# Designing a minibinder for a PRC-barrel protein

The target is a PRC-barrel domain-containing protein from Euzebya.

Target sequence: MSAITERTDIARIIQTRPEQLKDFTVKAIDGEAGHVSGHQDEVDDRHLVVHAGGRFFGKDLVIEVDAIDRVDPENQEIHVDRIVDWVKSSPRLGA

Starting binder sequence: EEELIRAVRRYFRRRGGDPEVRRRALRLAERAARGELSEEEYRRVMDEINEILREDYRRQRAQ

Predicted structure:
């Protein structure tokens, strides 16, 4: 299946079936930033929850879906057009 | 403090890119590494670097 790059198609996936993205690798433009969290029901359809760090020491961070520039279901990747540190500096879930 | 310098270096190692963009991004990252920036100032510098690299990234994809 081809990568999804159109803005409206990306938004539709997040709006309608965000659970299909759970555990996808979140790739920033300078490396891996984390993985899609299973807590998507705790945010609206304009945000994505990303788990950064290890299982016991990681944190759930909230990023805007506008940062996503590509969804690659074949490789289970979401690509953001931000650097890793931008992702890791995003607000924590529930903050 | 040197996290932004490493981010810029990782970006160019992975993707190549415009040498002018590299110089601009590194100048900002070096300022952040030298200064005792407030948390808010550091975030502003990070956001500026991110926008510079994002523009170069999108330019490469359009080609």
């Amino acid at each position: 299946m081809s990568a999804i790059t159109e803005r409206t198609d990306i938004a539709r996936i997040i709006q309608t079936r965000p659970e299909q993205l759970k555990d996808f690798t979140v790739k920033a433009i300078d490396g891996e930033a984390g993985h899609v969290s299973g807590h998507q029901d705790e945010v609206d359809d304009r945000h994505l929850v990303v788990h950064a760090g290890g299982r016991f020491f990681g944190k759930d961070l909230v990023i805007e879906v506008d940062a996503i520039d590509r969804v690659d279901p074949e490789n289970q990747e979401i690509h953001v057009d931000r650097i890793v540190d931008w992702v890791k500096s995003s607000p924590r879930l529930g903050a | 403090e040197e996290e932004l310098i490493r981010a810029v270096r990782r970006y160019f190692r992975r993707r190549g890119g415009d040498p002018e963009v590299r110089r601009r991004a590194l100048r900002l990252a070096e300022r952040a590494a030298r200064g005792e920036l407030s948390e808010e100032e550091y975030r502003r510098v990070m956001d500026e670097i991110n926008e510079i690299l994002r523009e170069d990234y999108r330019r490469q994809r359009a080609q």

All structures and binding effects described here are computed predictions, not measurements.

1. In the starting binder, R10 on helix 1 forms a salt bridge with target D30 and hydrogen-bonds to its backbone. Binder N50, on helix 3, rests against target R82, I83 and W86 and hydrogen-bonds to the I83 backbone. Does R10N/N50Y improve predicted binding? No, it declines sharply, and the starting design remains the current lead. No reliable complex emerges. Losing the charge pair or crowding the site with a tyrosine ring could each be responsible.

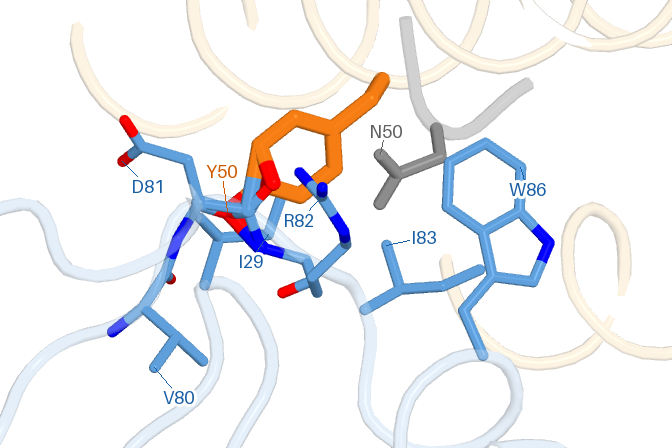
N50Y, with the old side chain in gray, the new one in orange, and target residues including R82, I83 and W86 in blue. Dashes in these pictures mark polar contacts in a single prediction; some don't hold up in repeat predictions, and the text doesn't count them.

2. Binder R15, on helix 1, lies against target I29 and hydrogen-bonds to its backbone, while binder E39, on helix 3, has no lasting target contact. Is R15N/E39A good or bad for binding? Good, the prediction says, and this becomes the current lead. N15 keeps the hydrogen bond without the packing, and A39 stays off the interface. A short amide seems sufficient at position 15, though the contacts do not explain the gain.

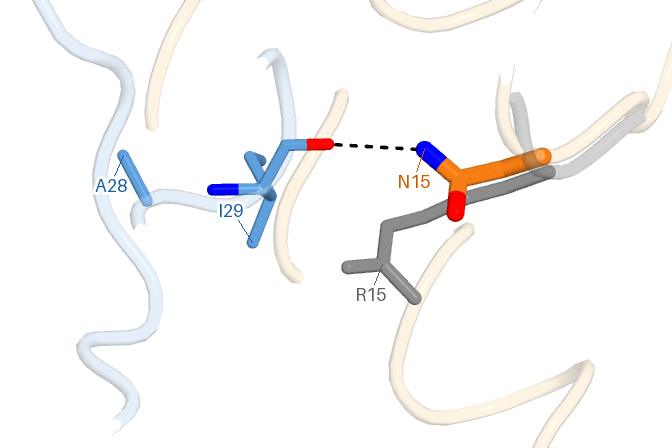
R15N beside target A28 and I29.

3. On helix 1, binder E3 sits near the similarly charged target D85, and binder Y11 leans on target I29. Could E3D/Y11R give a tighter hold? No, the predicted hold is far looser, and the binder cannot be placed with confidence. Aspartate retains the negative charge, while arginine replaces an aromatic ring with a charged group beside a hydrophobic residue. The latter looks more disruptive, but neither is tested alone.

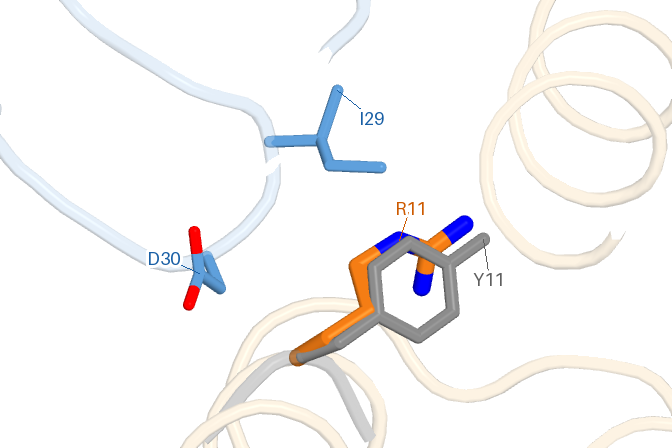
Y11R, overlaid on the earlier design's pose, with target I29 and D30.

4. Binder E3 therefore still faces the carboxylate of target D85. Does E3R make a better or a worse binder? A better one, as modelled, and it takes over as the current lead. R3 only grazes D85, and binder M46 picks up packing against target S89. With so little direct contact, the likely benefit is that a positive charge replaces a repelling negative one.

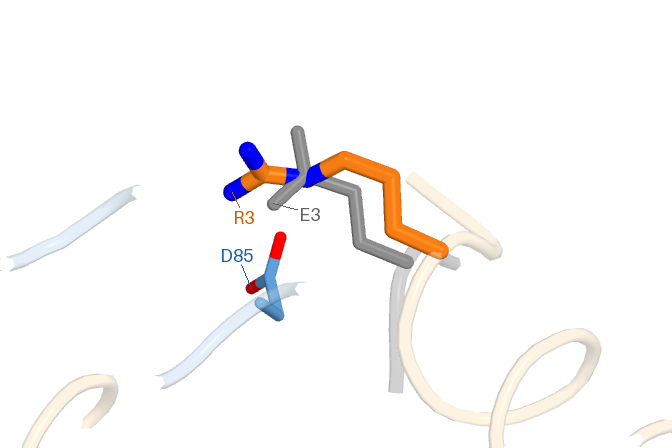
E3R near target D85.

5. Binder A7, on helix 1, just reaches target D30. Binder R54, on helix 3, lies along target D81 and R82, close to the latter's positive charge. Compared with the current lead, does A7L/R54P have improved binding? No, predicted binding falls steeply, with no dependable bound arrangement. Proline may distort helix 3, and leucine may not fit where alanine does.

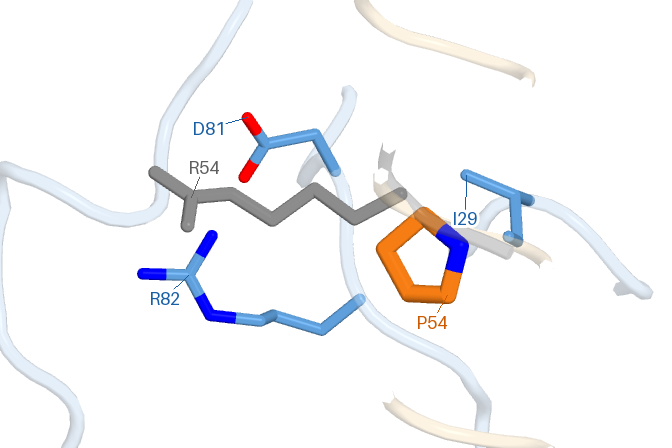
R54P with target I29, D81 and R82.

6. Binder E2, in a loop at the chain's start, makes no consistent target contact, and binder Y42, on helix 3, brushes target D85. Good or bad for predicted binding: E2R/Y42W? Good, and both substitutions enter the current lead. W42 packs against D85, R2 stays clear of the target, and binder M46 shifts its packing from target S89 to I83. The larger indole plausibly fills the interface better, although the charge reversal may also help.

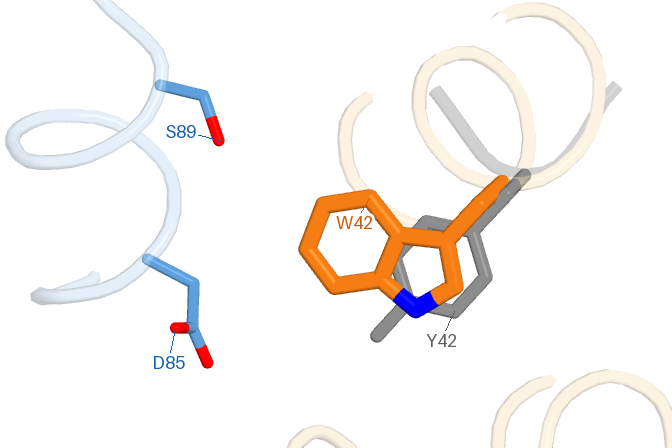
Y42W beside target D85 and S89.

7. In the current lead, A7 lightly touches target D30 and D85. Could A7Q tighten the binder's hold? No, a much looser hold is expected, and the model finds no convincing placement. Together with the design containing A7L, this suggests that position 7 has little room for a larger side chain, whether polar or hydrophobic.

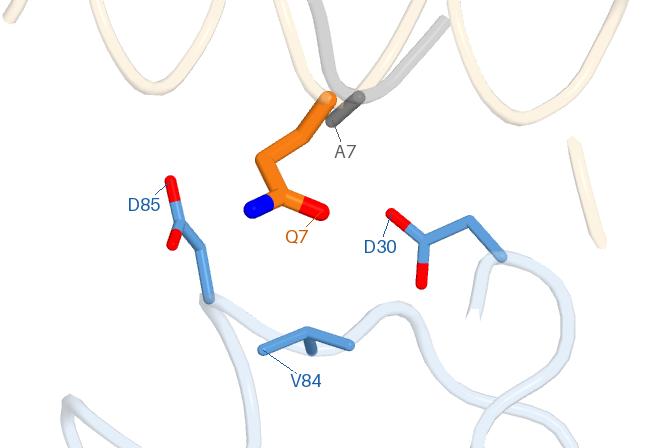
A7Q among target D30, V84 and D85.

8. Binder W42 presses against target D85. Does W42L turn this into a better or a worse binder? A worse one, by prediction. L42 has no stable target contact, binder L4 loses its packing on D85, and binder M46 and N50 lose theirs on target I83. Binder R61 gains packing on target R70, while binder R58 approaches the like charge of target R7. Leucine probably lacks the reach and broad face that help seat this end of the interface.

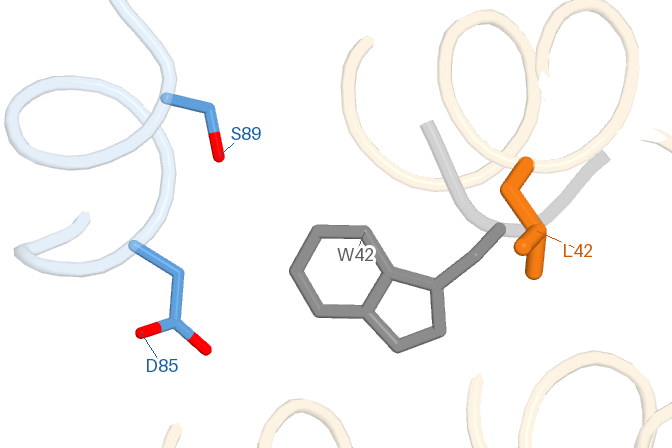
W42L beside target D85 and S89.

9. On helix 1, binder Y11 and R14 rest on target I29 and D30, respectively. On helix 3, binder L53 skims target I29 and I83. Does Y11M/R14Y/L53F improve on the current lead? No, computed binding declines greatly, and there is no trustworthy complex to inspect. Removing one ring and adding two nearby may spoil the fit around target I29, but the effects cannot be separated.

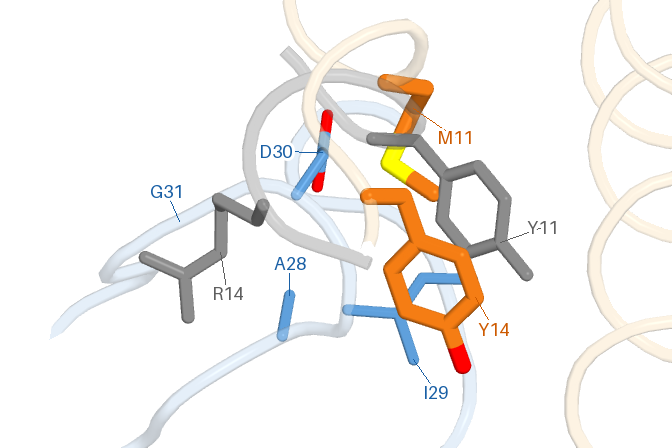
Y11M/R14Y, overlaid on the earlier design's pose, with target A28, I29, D30 and G31.

10. Binder W42 covers target D85, while binder N50 meets target R82, I83 and W86 and hydrogen-bonds to the I83 backbone. Is W42T/N50Q good or bad for binding? Very bad, in the prediction. T42 falls out of steady contact. Q50 keeps the hydrogen bond and still meets R82 and W86, but both it and binder M46 stop packing on I83. Binder R3 gains packing on D85. Losing the indole probably hurts again, and the longer amide may add to the cost.

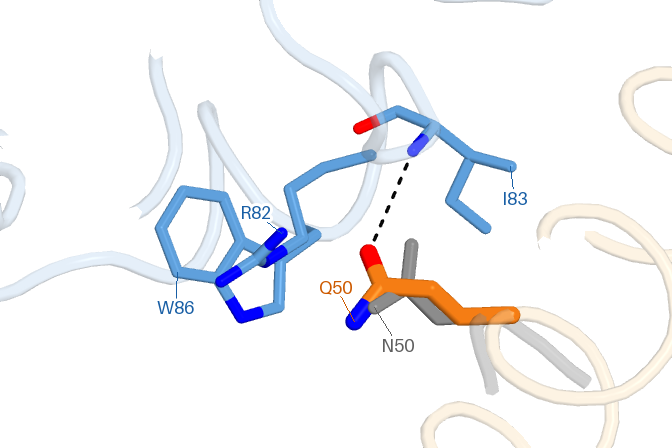
N50Q with target R82, I83 and W86.

11. Near opposite ends of helix 1, binder L4 lies against target D85 and binder R14 against target D30. Could L4Y/R14Y give a tighter hold? No, the modelled hold is much looser. Y4 reaches target I83 and D85, Y14 meets target D30 and G31, and binder R61 adds packing on target R70. However, binder M46 loses its packing on I83 and D85, as does binder N50 on I83. The rings may make their contacts at the expense of helix 3.

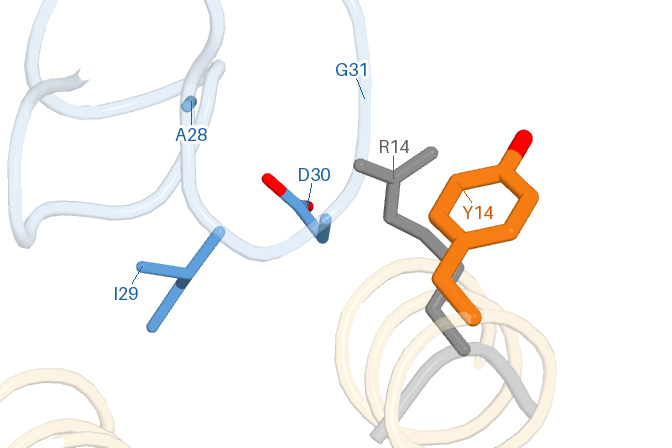
R14Y with target A28, I29, D30 and G31.

12. Binder M46, on helix 3, nestles against target I83, D85 and W86. Is the binder better or worse with M46S? It is predicted to be far worse. S46 retains only a glancing contact with D85, and binder L4 no longer packs there. A small polar serine probably cannot replace the long, flexible side chain that covers the target's hydrophobic I83 and W86.

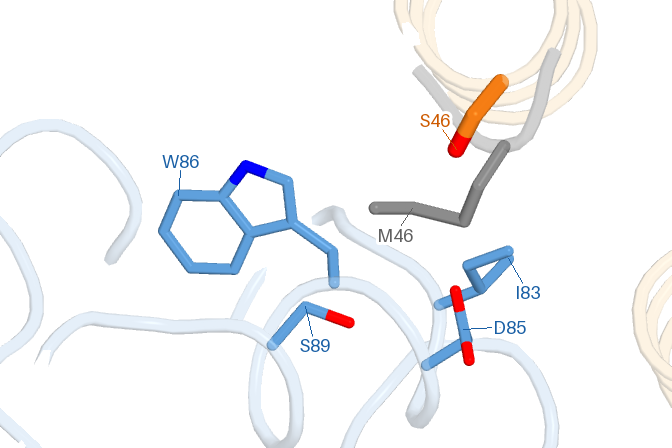
M46S with target I83, D85, W86 and S89.

13. Binder E1, in the opening loop, and R13, on helix 1, have no regular target partners, whereas binder N15 hydrogen-bonds to the backbone of target I29. Does E1V/R13E/N15E improve binding over the current lead? No, predicted binding drops sharply. V1 and E13 remain off the interface, E15 merely brushes I29 without the hydrogen bond, and binder R10 loses its salt bridge to target D30. The added negative charge likely suits this acidic target loop poorly.

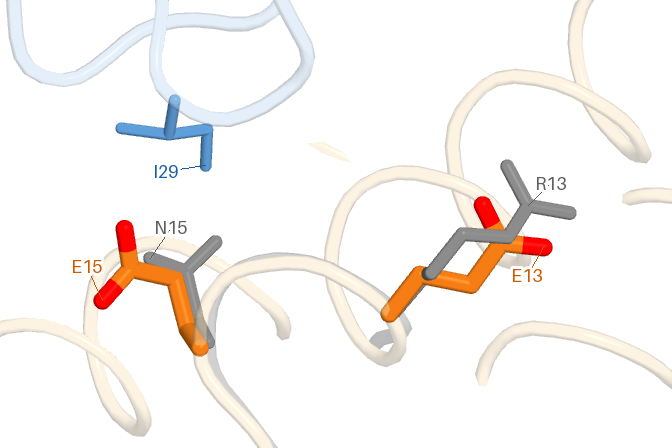
R13E/N15E shown with target I29.

14. Binder R3 makes only light contact with target D85. Good or bad for predicted binding: R3K? Bad. K3 forms a salt bridge with D85, so the contacts do not account for the decline. An attractive-looking charge pair is not enough to judge a whole design.

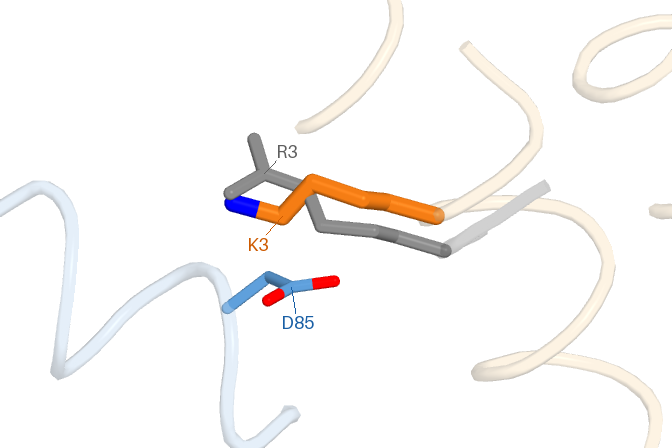
R3K near target D85.

15. Binder L4 sits against target D85. Could L4S strengthen the hold? No, the computed hold is far weaker. S4 hardly reaches D85, and binder N50 and R54 lose their packing on target I83 and R82, respectively. Leucine's moderate hydrophobic bulk may help position both helices, which would explain why losses extend to helix 3.

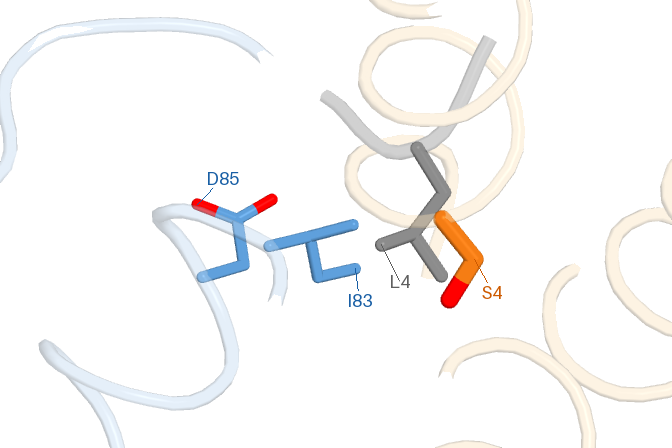
L4S beside target I83 and D85.

16. Binder R14 rests on target D30. On helix 3, binder R43 lies against target S89 and hydrogen-bonds to its backbone, while binder I49 has no persistent target contact. Does R14M/R43Q/I49V make a better or a worse binder? A better one in the prediction, and it becomes the current lead. M14 spreads across target I29, D30 and G31. Q43 gives up the hydrogen bond and only grazes S89, V49 just touches target I83, and binder Y57 gains a hydrogen bond to target D69. Flexible methionine may follow the target loop well, but no single substitution can be credited.

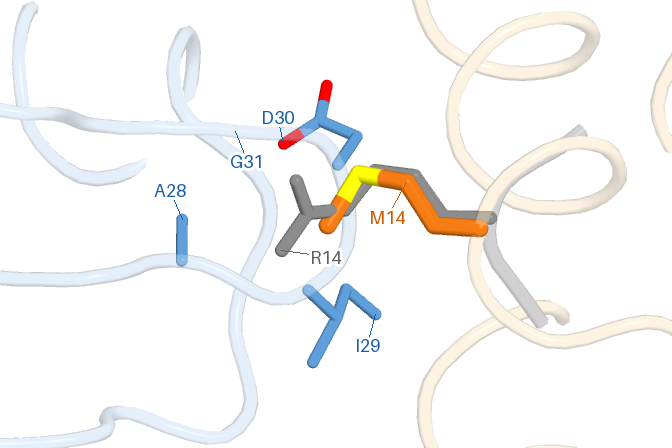
R14M with target A28, I29, D30 and G31.

17. Binder M46 contacts target I83, D85 and W86, and binder V49 skims I83. Binder N50 fits against target R82, I83 and W86, hydrogen-bonding to the I83 backbone. Does M46F/V49I/N50D bind better than the current lead? No, predicted binding is far poorer, and the binder's placement is uncertain. Isoleucine at 49 is tolerated in earlier leads, so suspicion falls on the other substitutions. Phenylalanine is more rigid than methionine, and aspartate trades asparagine's hydrogen-bond donor for a negative charge near an acidic surface.

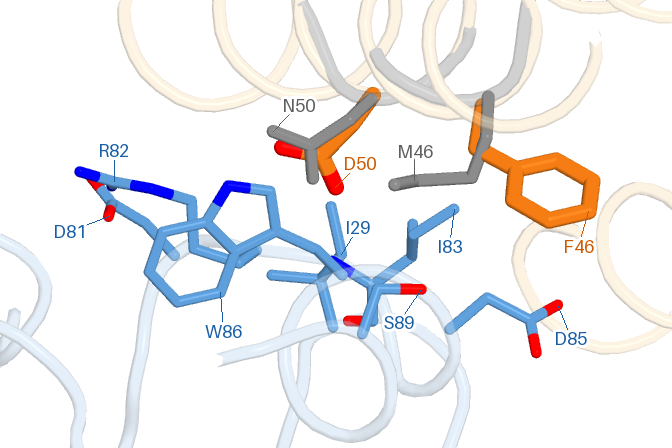
M46F/N50D, overlaid on the earlier design's pose, with target residues including R82, I83, D85 and W86.

The best overall is design 16, which carries E2R/E3R/R14M/R15N/E39A/Y42W/R43Q/I49V. It is predicted to bind far better than the starting design, and its interface is modelled with confidence.

Final binder sequence: ERRLIRAVRRYFRMNGGDPEVRRRALRLAERAARGELSAEEWQRVMDEVNEILREDYRRQRAQ

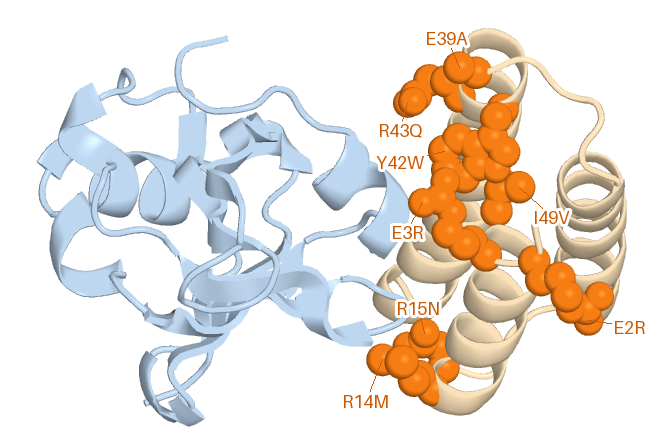
The whole final complex, with the target in pale blue, the binder in pale orange and side chains that differ from the start as orange spheres.

Around target I83, D85 and W86, the predictions favor substantial hydrophobic side chains at binder L4, W42 and M46. Shrinking any one of them alone weakens predicted binding. Beside them, binder N50 supplies a short, neutral amide that hydrogen-bonds to the target's I83 backbone. Every design replacing it fares far worse, although each has other substitutions too. At binder position 3, arginine is favored over glutamate and lysine, and it forms a salt bridge with target D85 in the final model.

At the target's I29 and D30 loop, the favored design offers aromatic Y11 and flexible M14 for packing, with R10 and N15 hydrogen-bonding to the target backbone. Support for these choices comes from combined substitutions and is less certain. Further along helix 3, binder R54 and R58 form salt bridges with target D81, and binder R61 with target D69. Binder Y57 lies on target I29 and D81 and hydrogen-bonds to target D69 and R70. Binder positions 57, 58 and 61 are never varied, so their preferences are untested.

The predictions also favor keeping binder A7 small. With less certainty, they argue against proline in helix 3, tyrosine at binder position 4 or 14, and new negative charges near the target's aspartates. Above all, they favor preserving the packing of binder M46 and N50 against target I83 over gaining contacts elsewhere at its expense.